Mutating a minibinder against a bacterial DUF192 domain-containing protein

Target sequence: MKTLRLINVRTQTEIVARCALADKFWTRGKGLLGRASLPADEGILLVPGVSIHMFGMKFPIDAVFLTKDDVVTDFVENLAPGKMHQSKASAGKPHSTLELAAGTIQRVGICIGDKIEREEVAT

Starting minibinder sequence: DIYSFIIGIKKDENGKLVWYVFSYDKKTDKIKVKVYDEKGNKREVTLEEAIKEISKGKEEIIKNVKKYIKFKIELFKNDDEYRQYYFDIN

Co-folded model of the target and the binder:
């Protein structure tokens, strides 16, 4: 499974240093399974993903929804266990879901319309 | 045309992860729910059983699981681009 570093182009800030790319059915389902927490420098990018549920999760997360061109089209902060969220299309049709540690959106300043740059991390 | 997605995750009595997978068959308009373990073994359950196990009887979670299922089915029925990313897990 690939690991990505994600940067917000507008702010020139790192969103997450080690983001797993989950682009298969089972890897999308396993990325956060059984974890007690998610470190601030880790995340998972679900492709495809236009909605999120927290059924069986034990801690809240932030979720960012991206277009095919990695433009932020919706997000939800501090999504609690047992909740769900369907992406809006405020800056284009959603295609992927970026799951981050709770508080990351506010900490790094993610806005609708932001462009996210991917860098592959050497393994 | 079978559309599948995960509606819940929990630990079994042995601490191993299980996944609740909802499948919708567009041709027959029928649904199935299967519970997969970490070894790929599966059992079929009713939707009502799956929701009870996922929610542990908490009404807010029951409502949210039903809402999520409705959204996903309508998405699969109505969005040609989303259908391109459909994965058959049979």
């Amino acid at each position: 499974m690939k690991t990505l570093r994600l940067i917000n182009v507008r702010t020139q800030t790192e969103i997450v240093a080690r983001c797993a790319l989950a682009d298969k059915f089972w890897t999308r389902g396993k990325g956060l399974l059984g974890r007690a927490s998610l470190p601030a420098d880790e995340g998972i990018l679900l492709v495809p993903g236009v909605s999120i549920h927290m059924f069986g999760m034990k801690f809240p997360i932030d979720a960012v929804f991206l277009t095919k061109d990695d433009v932020v089209t919706d997000f939800v902060e501090n999504l609690a266990p047992g909740k769900m969220h369907q992406s809006k299309a405020s800056a284009g049709k959603p295609h992927s879901t970026l799951e981050l540690a709770a508080g990351t959106i506010q900490r790094v300043g993610i806005c609708i319309g932001d462009k996210i740059e991917r860098e592959e991390v050497a393994t | 045309d079978i559309y599948s997605f995960i509606i819940g995750i929990k630990k079994d009595e042995n601490g191993k992860l299980v996944w609740y997978v909802f499948s919708y068959d567009k041709k027959t308009d029928k649904i199935k729910v299967k519970v997969y373990d970490e070894k790929g073994n599966k059992r079929e359950v009713t939707l009502e059983e799956a929701i009870k196990e996922i929610s542990k009887g908490k009404e807010e979670i029951i409502k949210n699981v039903k809402k999520y299922i409705k959204f996903k089915i309508e998405l699969f029925k109505n969005d040609d681009e989303y259908r391109q990313y459909y994965f058959d897990i049979n």

All structures and binding effects described here were computed, and none was measured.

The first design combined K11H, E60V and F71L. Loop residue K11 had sat near the like-charged target K58. In helix 2, E60 had formed a salt bridge with target K83, and F71 had rested on target V50, S51 and Q86. The variant showed greatly reduced predicted binding. No reliable pose emerged, though removing the E60 charge was one plausible cost.

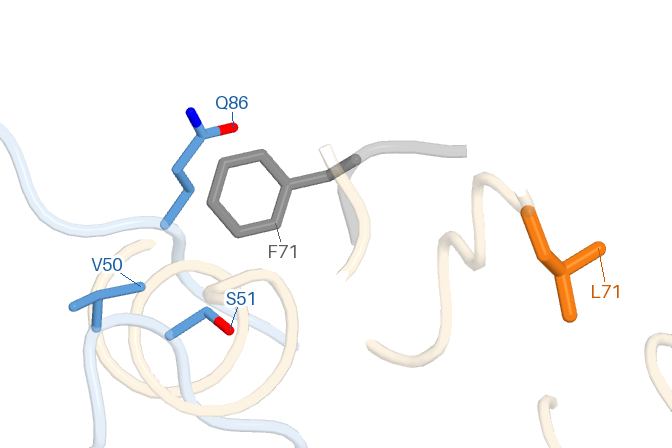
F71L, overlaid on the earlier design's pose near target V50, S51 and Q86, with the old side chain gray, the new one orange and target residues blue. Throughout, dashed lines are the polar contacts of just the one model drawn; the text follows the consensus of the predictions, so the two can differ.

Next came I54V in helix 1, I61E in helix 2 and Y82K in helix 3, where the old residues had touched target F55, G82 and V50, respectively. The predicted effect was strongly unfavorable. The complex could not be modelled with confidence; placing two charges at largely nonpolar contacts may have contributed.

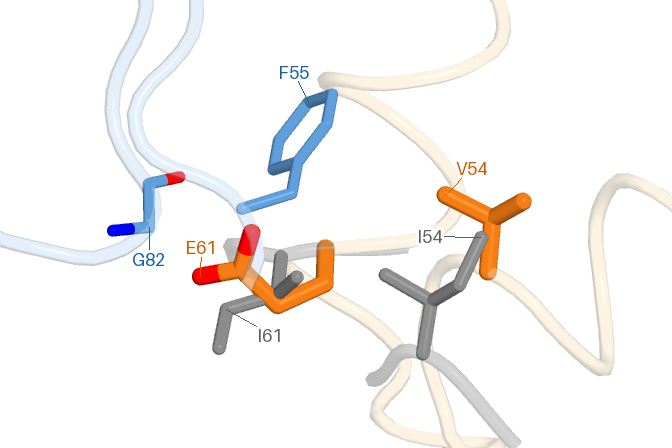
I61E and I54V with target F55 and G82.

I9W, V21M and E81H were tried together. I9 in strand 1 had touched target L33, V21 in strand 2 had touched target F25 and W26, and E81 in helix 3 had paired with target K68 and K93. The change was predicted to hurt binding. W9 lay against target G56 and M21 kept the valine's partners, but H81 only grazed the lysines. The lost salt bridges were a likely cost, and binder I6 also lost its backbone hydrogen bond to target H53.

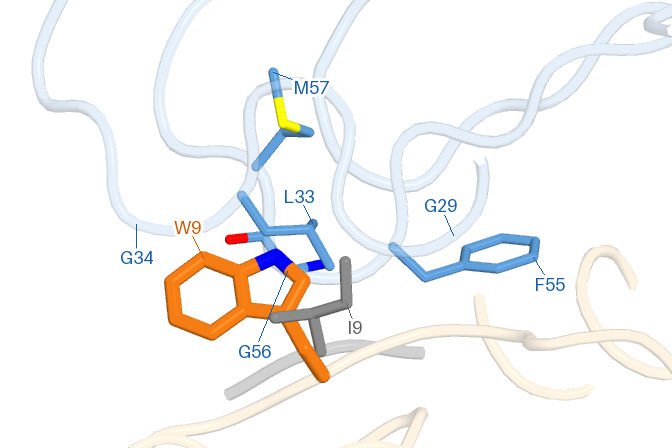
I9W with target G29, L33, G34, F55, G56 and M57.

K10P altered a strand 1 residue with no consistent target contact. The variant showed improved predicted binding and became the parent sequence. P10 packed against target G56, binder I7 gained target H53 and F55, and binder I9 moved from target L33 to F55. Proline restricts the backbone and may have settled the strand into packing that outweighed the losses, which included the I6 backbone hydrogen bond.

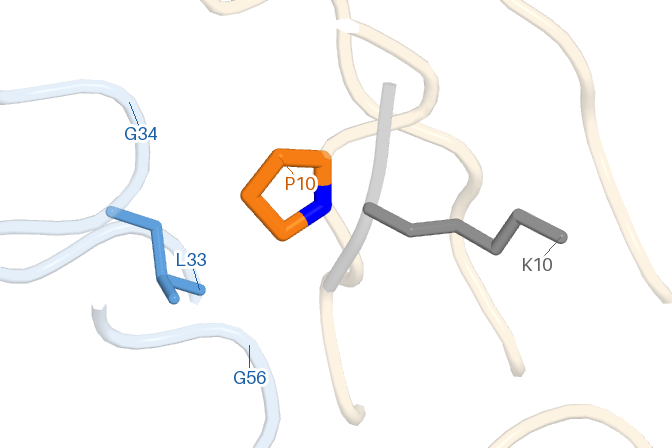
K10P with target L33, G34 and G56.

The next design added F71N, K72Q and Y82M. F71 had covered target V50, S51 and Q86, K72 had brushed target S51, and Y82 had touched target V50. The computed effect was favorable, and all three joined K10P in the parent sequence. N71 hydrogen-bonded to target Q86, M82 packed on target P48, and binder Y68 gained target S51, while Q72 remained peripheral. An amide seemed a good partner for the target glutamine, but no mutation could be credited individually.

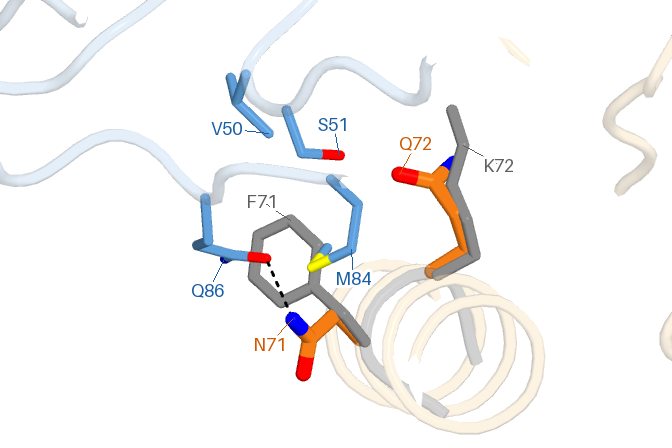
F71N and K72Q with target V50, S51, M84 and Q86.

Y68A, N71K and D79H followed. Y68 in helix 2 had spanned target S51, H53, F55 and M84, N71 had bonded to target Q86, and loop residue D79 had paired with target K93. The change was predicted to hurt binding severely. No dependable pose was found, perhaps because a broad aromatic contact and two polar pairings were disturbed at once.

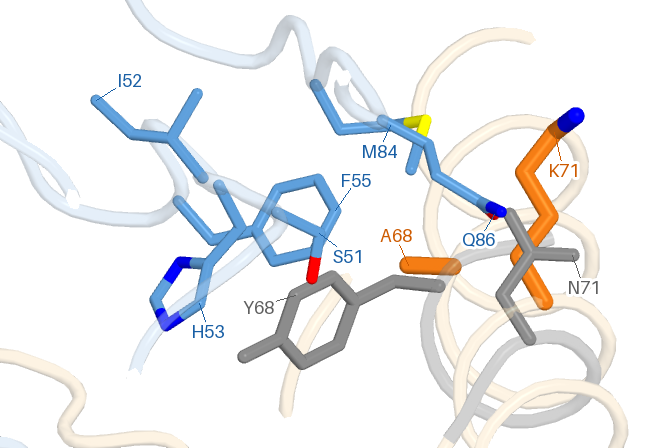
Y68A and N71K with target S51, I52, H53, F55, M84 and Q86.

Another design carried W19Q, E60D and Y86W. W19 in strand 2 had lain across target W26, G29 and K30, E60 had paired with target K83, and Y86 in helix 3 had touched target P48. The variant showed much weaker predicted binding. Q19 touched only target W26, hydrogen-bonding to its backbone, while W86 kept the tyrosine's contact. D60 lost the salt bridge, suggesting that reach mattered as well as charge, although the smaller surface at position 19 could also have been responsible.

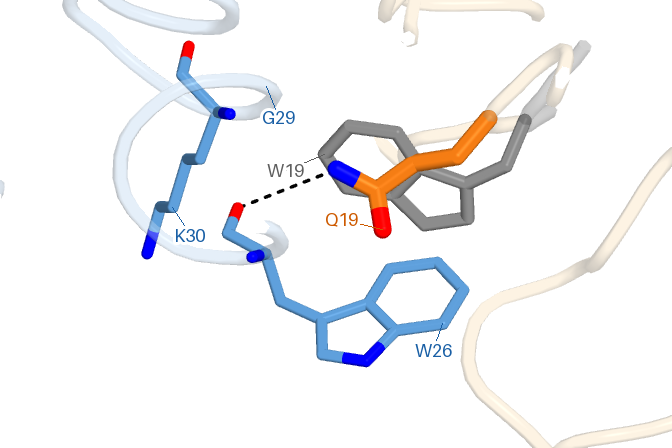
W19Q with target W26, G29 and K30.

L17A, Y68P and E81R changed the strand 2 leucine touching target L33, the tyrosine on the target H53 and F55 patch, and the glutamate pairing with target K68 and K93. The computed effect was strongly unfavorable. There was no trustworthy pose to inspect, but proline could have disrupted helix 2, and arginine could have repelled the lysines.

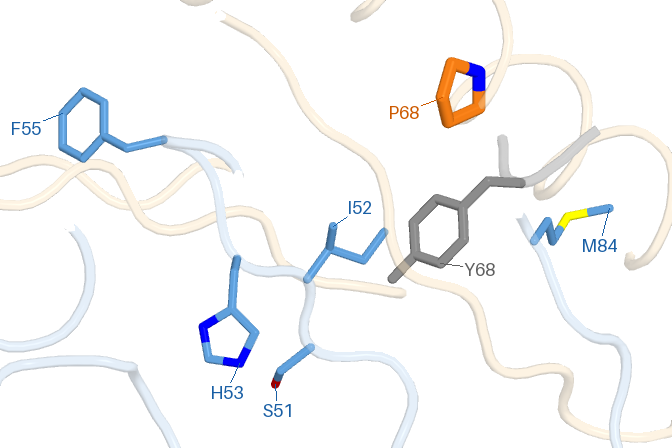
Y68P with target S51, I52, H53, F55 and M84.

L75N replaced a helix 2 residue that had only skimmed target V50. The mutation was predicted to hurt binding. N75 packed on target V50 and hydrogen-bonded to target Q86, but binder N71 lost its own bond to that residue, and binder Y86 left target P48. The new hydrogen bond apparently displaced an existing one instead of adding to it.

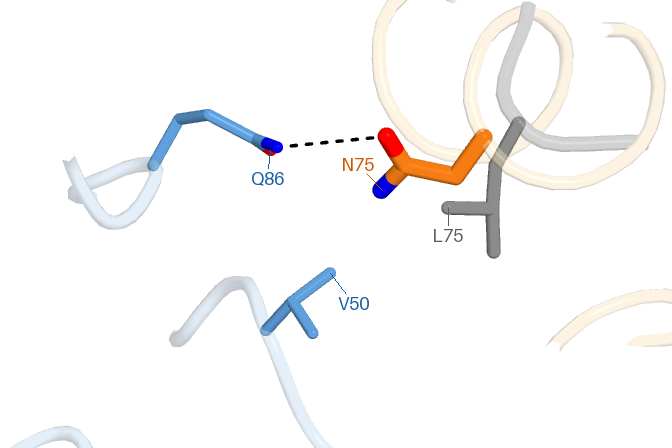
L75N with target V50 and Q86.

V65T, K67E and Y68L all fell in helix 2. V65 had touched target F55, K67 target M84, and Y68 both of these plus target S51 and H53. The variant showed reduced predicted binding. T65 and E67 kept their partners, but L68 reached only target H53 and M84, and binder I7 lost target H53 and F55. Leucine was probably too small to hold this cluster together.

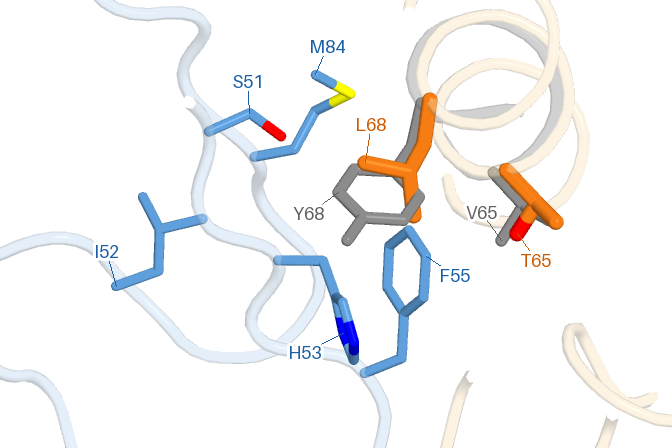
Y68L and V65T with target S51, I52, H53, F55 and M84.

I6M, L17R and N71S came next. I6 in strand 1 had sat on target F25, W26 and G29, L17 on target L33, and N71 on target Q86. The predicted effect was very unfavorable. M6 kept the same partners, but R17 brought a positive charge close to target K30, and S71 lost the hydrogen bond to target Q86. Repulsion and serine's short reach were both plausible causes.

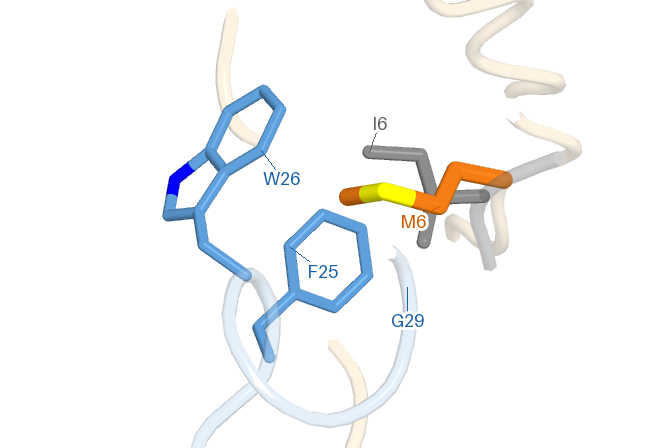
I6M with target F25, W26 and G29.

I9E, N71L and M82Y replaced residues that had contacted target F55, Q86 and P48, respectively. The change was predicted to weaken binding. E9 made only glancing contacts, L71 touched target Q86 but could not hydrogen-bond through its side chain, and Y82 returned to target V50. A charge probably suited the nonpolar site at position 9 poorly, though its effect was not isolated.

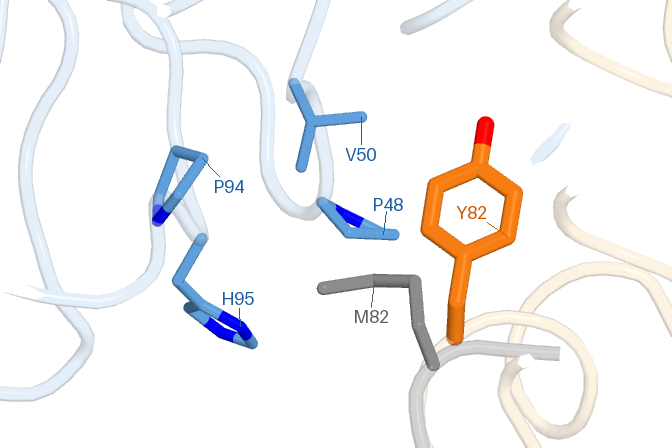
M82Y with target P48, V50, P94 and H95.

K67Q changed the helix 2 lysine lying against target M84. The variant showed essentially unchanged predicted binding, and the parent sequence was kept. Q67 made the same contact, suggesting that it depended on the side chain's carbon stem more than its charge.

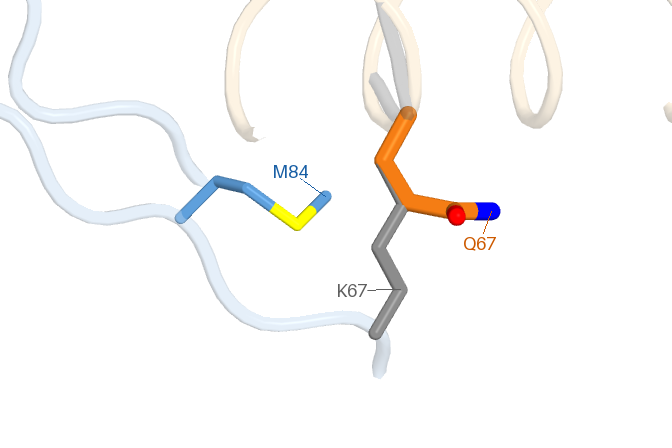
K67Q with target M84.

I7E, L17M and V65W were combined. I7 had packed on target H53 and F55, L17 on target L33, and V65 on target F55. The computed effect was strongly unfavorable. E7 hydrogen-bonded to target H53 but left F55, M17 kept the leucine's contact, and W65 touched target H53 and F55. Binder I61, N64 and K67 lost interactions with target G82 or M84, so the bulky tryptophan may have pushed helix 2 out of place.

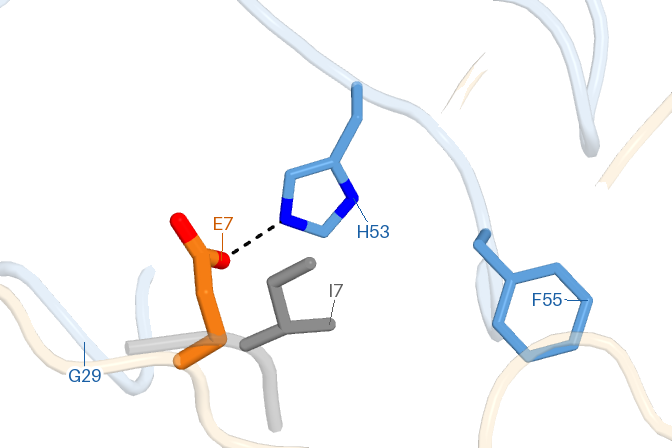
I7E with target G29, H53 and F55.

In the design with V21A, E60K and E81S, the valine had only grazed target F25 and W26, while E60 had paired with target K83 and E81 with target K68 and K93. The change was predicted to hurt binding greatly. None of the new residues held a steady target contact, and the loss of three salt bridges was the likeliest explanation.

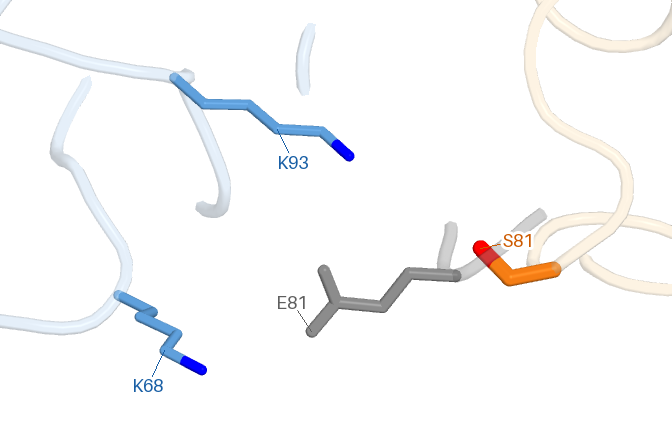
E81S with target K68 and K93.

F5V and I9V in strand 1 were tested with E60K. F5 had brushed target F25, I9 had packed on target F55, and E60 had paired with target K83. The variant showed sharply reduced predicted binding. V9 kept its contact, whereas V5 and K60 had no steady partner. The charge reversal was again a suspect, although position 60 was never mutated alone.

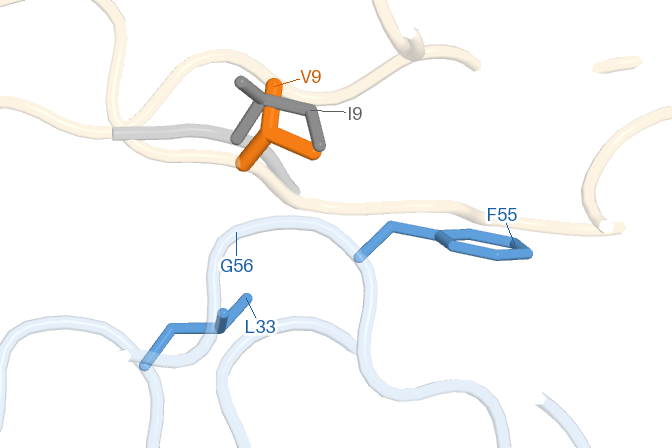
I9V with target L33, F55 and G56.

The best design carried K10P, F71N, K72Q and Y82M. It had a confidently modelled interface and was predicted to bind far better than the starting sequence.

Final sequence: DIYSFIIGIPKDENGKLVWYVFSYDKKTDKIKVKVYDEKGNKREVTLEEAIKEISKGKEEIIKNVKKYIKNQIELFKNDDEMRQYYFDIN

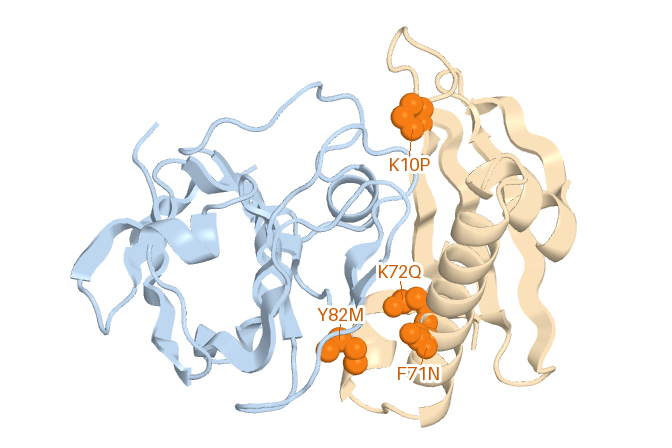
The final complex, with the target pale blue, the binder pale orange and side chains that differ from the start as orange spheres.

The predictions favored broad nonpolar packing, with binder I7, I9, I54, V65 and the aromatic Y68 around target F55, and binder I6 and W19 against target W26 and G29. Proline at binder position 10 was the only gain traced to a single mutation. The preferred design also had M82, Y85 and Y86 on target P48, amides at 64 and 71 bonding to the target G82 backbone and Q86, and acids at 60, 79 and 81 facing target K83, K93 and K68. Binder position 67 accepted lysine or glutamine.

The predictions disfavored asparagine at binder position 75, where it appeared to compete for target Q86. With less certainty, because these mutations came in groups, they also argued against shrinking binder Y68 or W19, adding bulk at 65, placing charges at the nonpolar positions 7, 9, 17 and 61, and shortening, neutralizing or reversing the acids that met the target's lysines.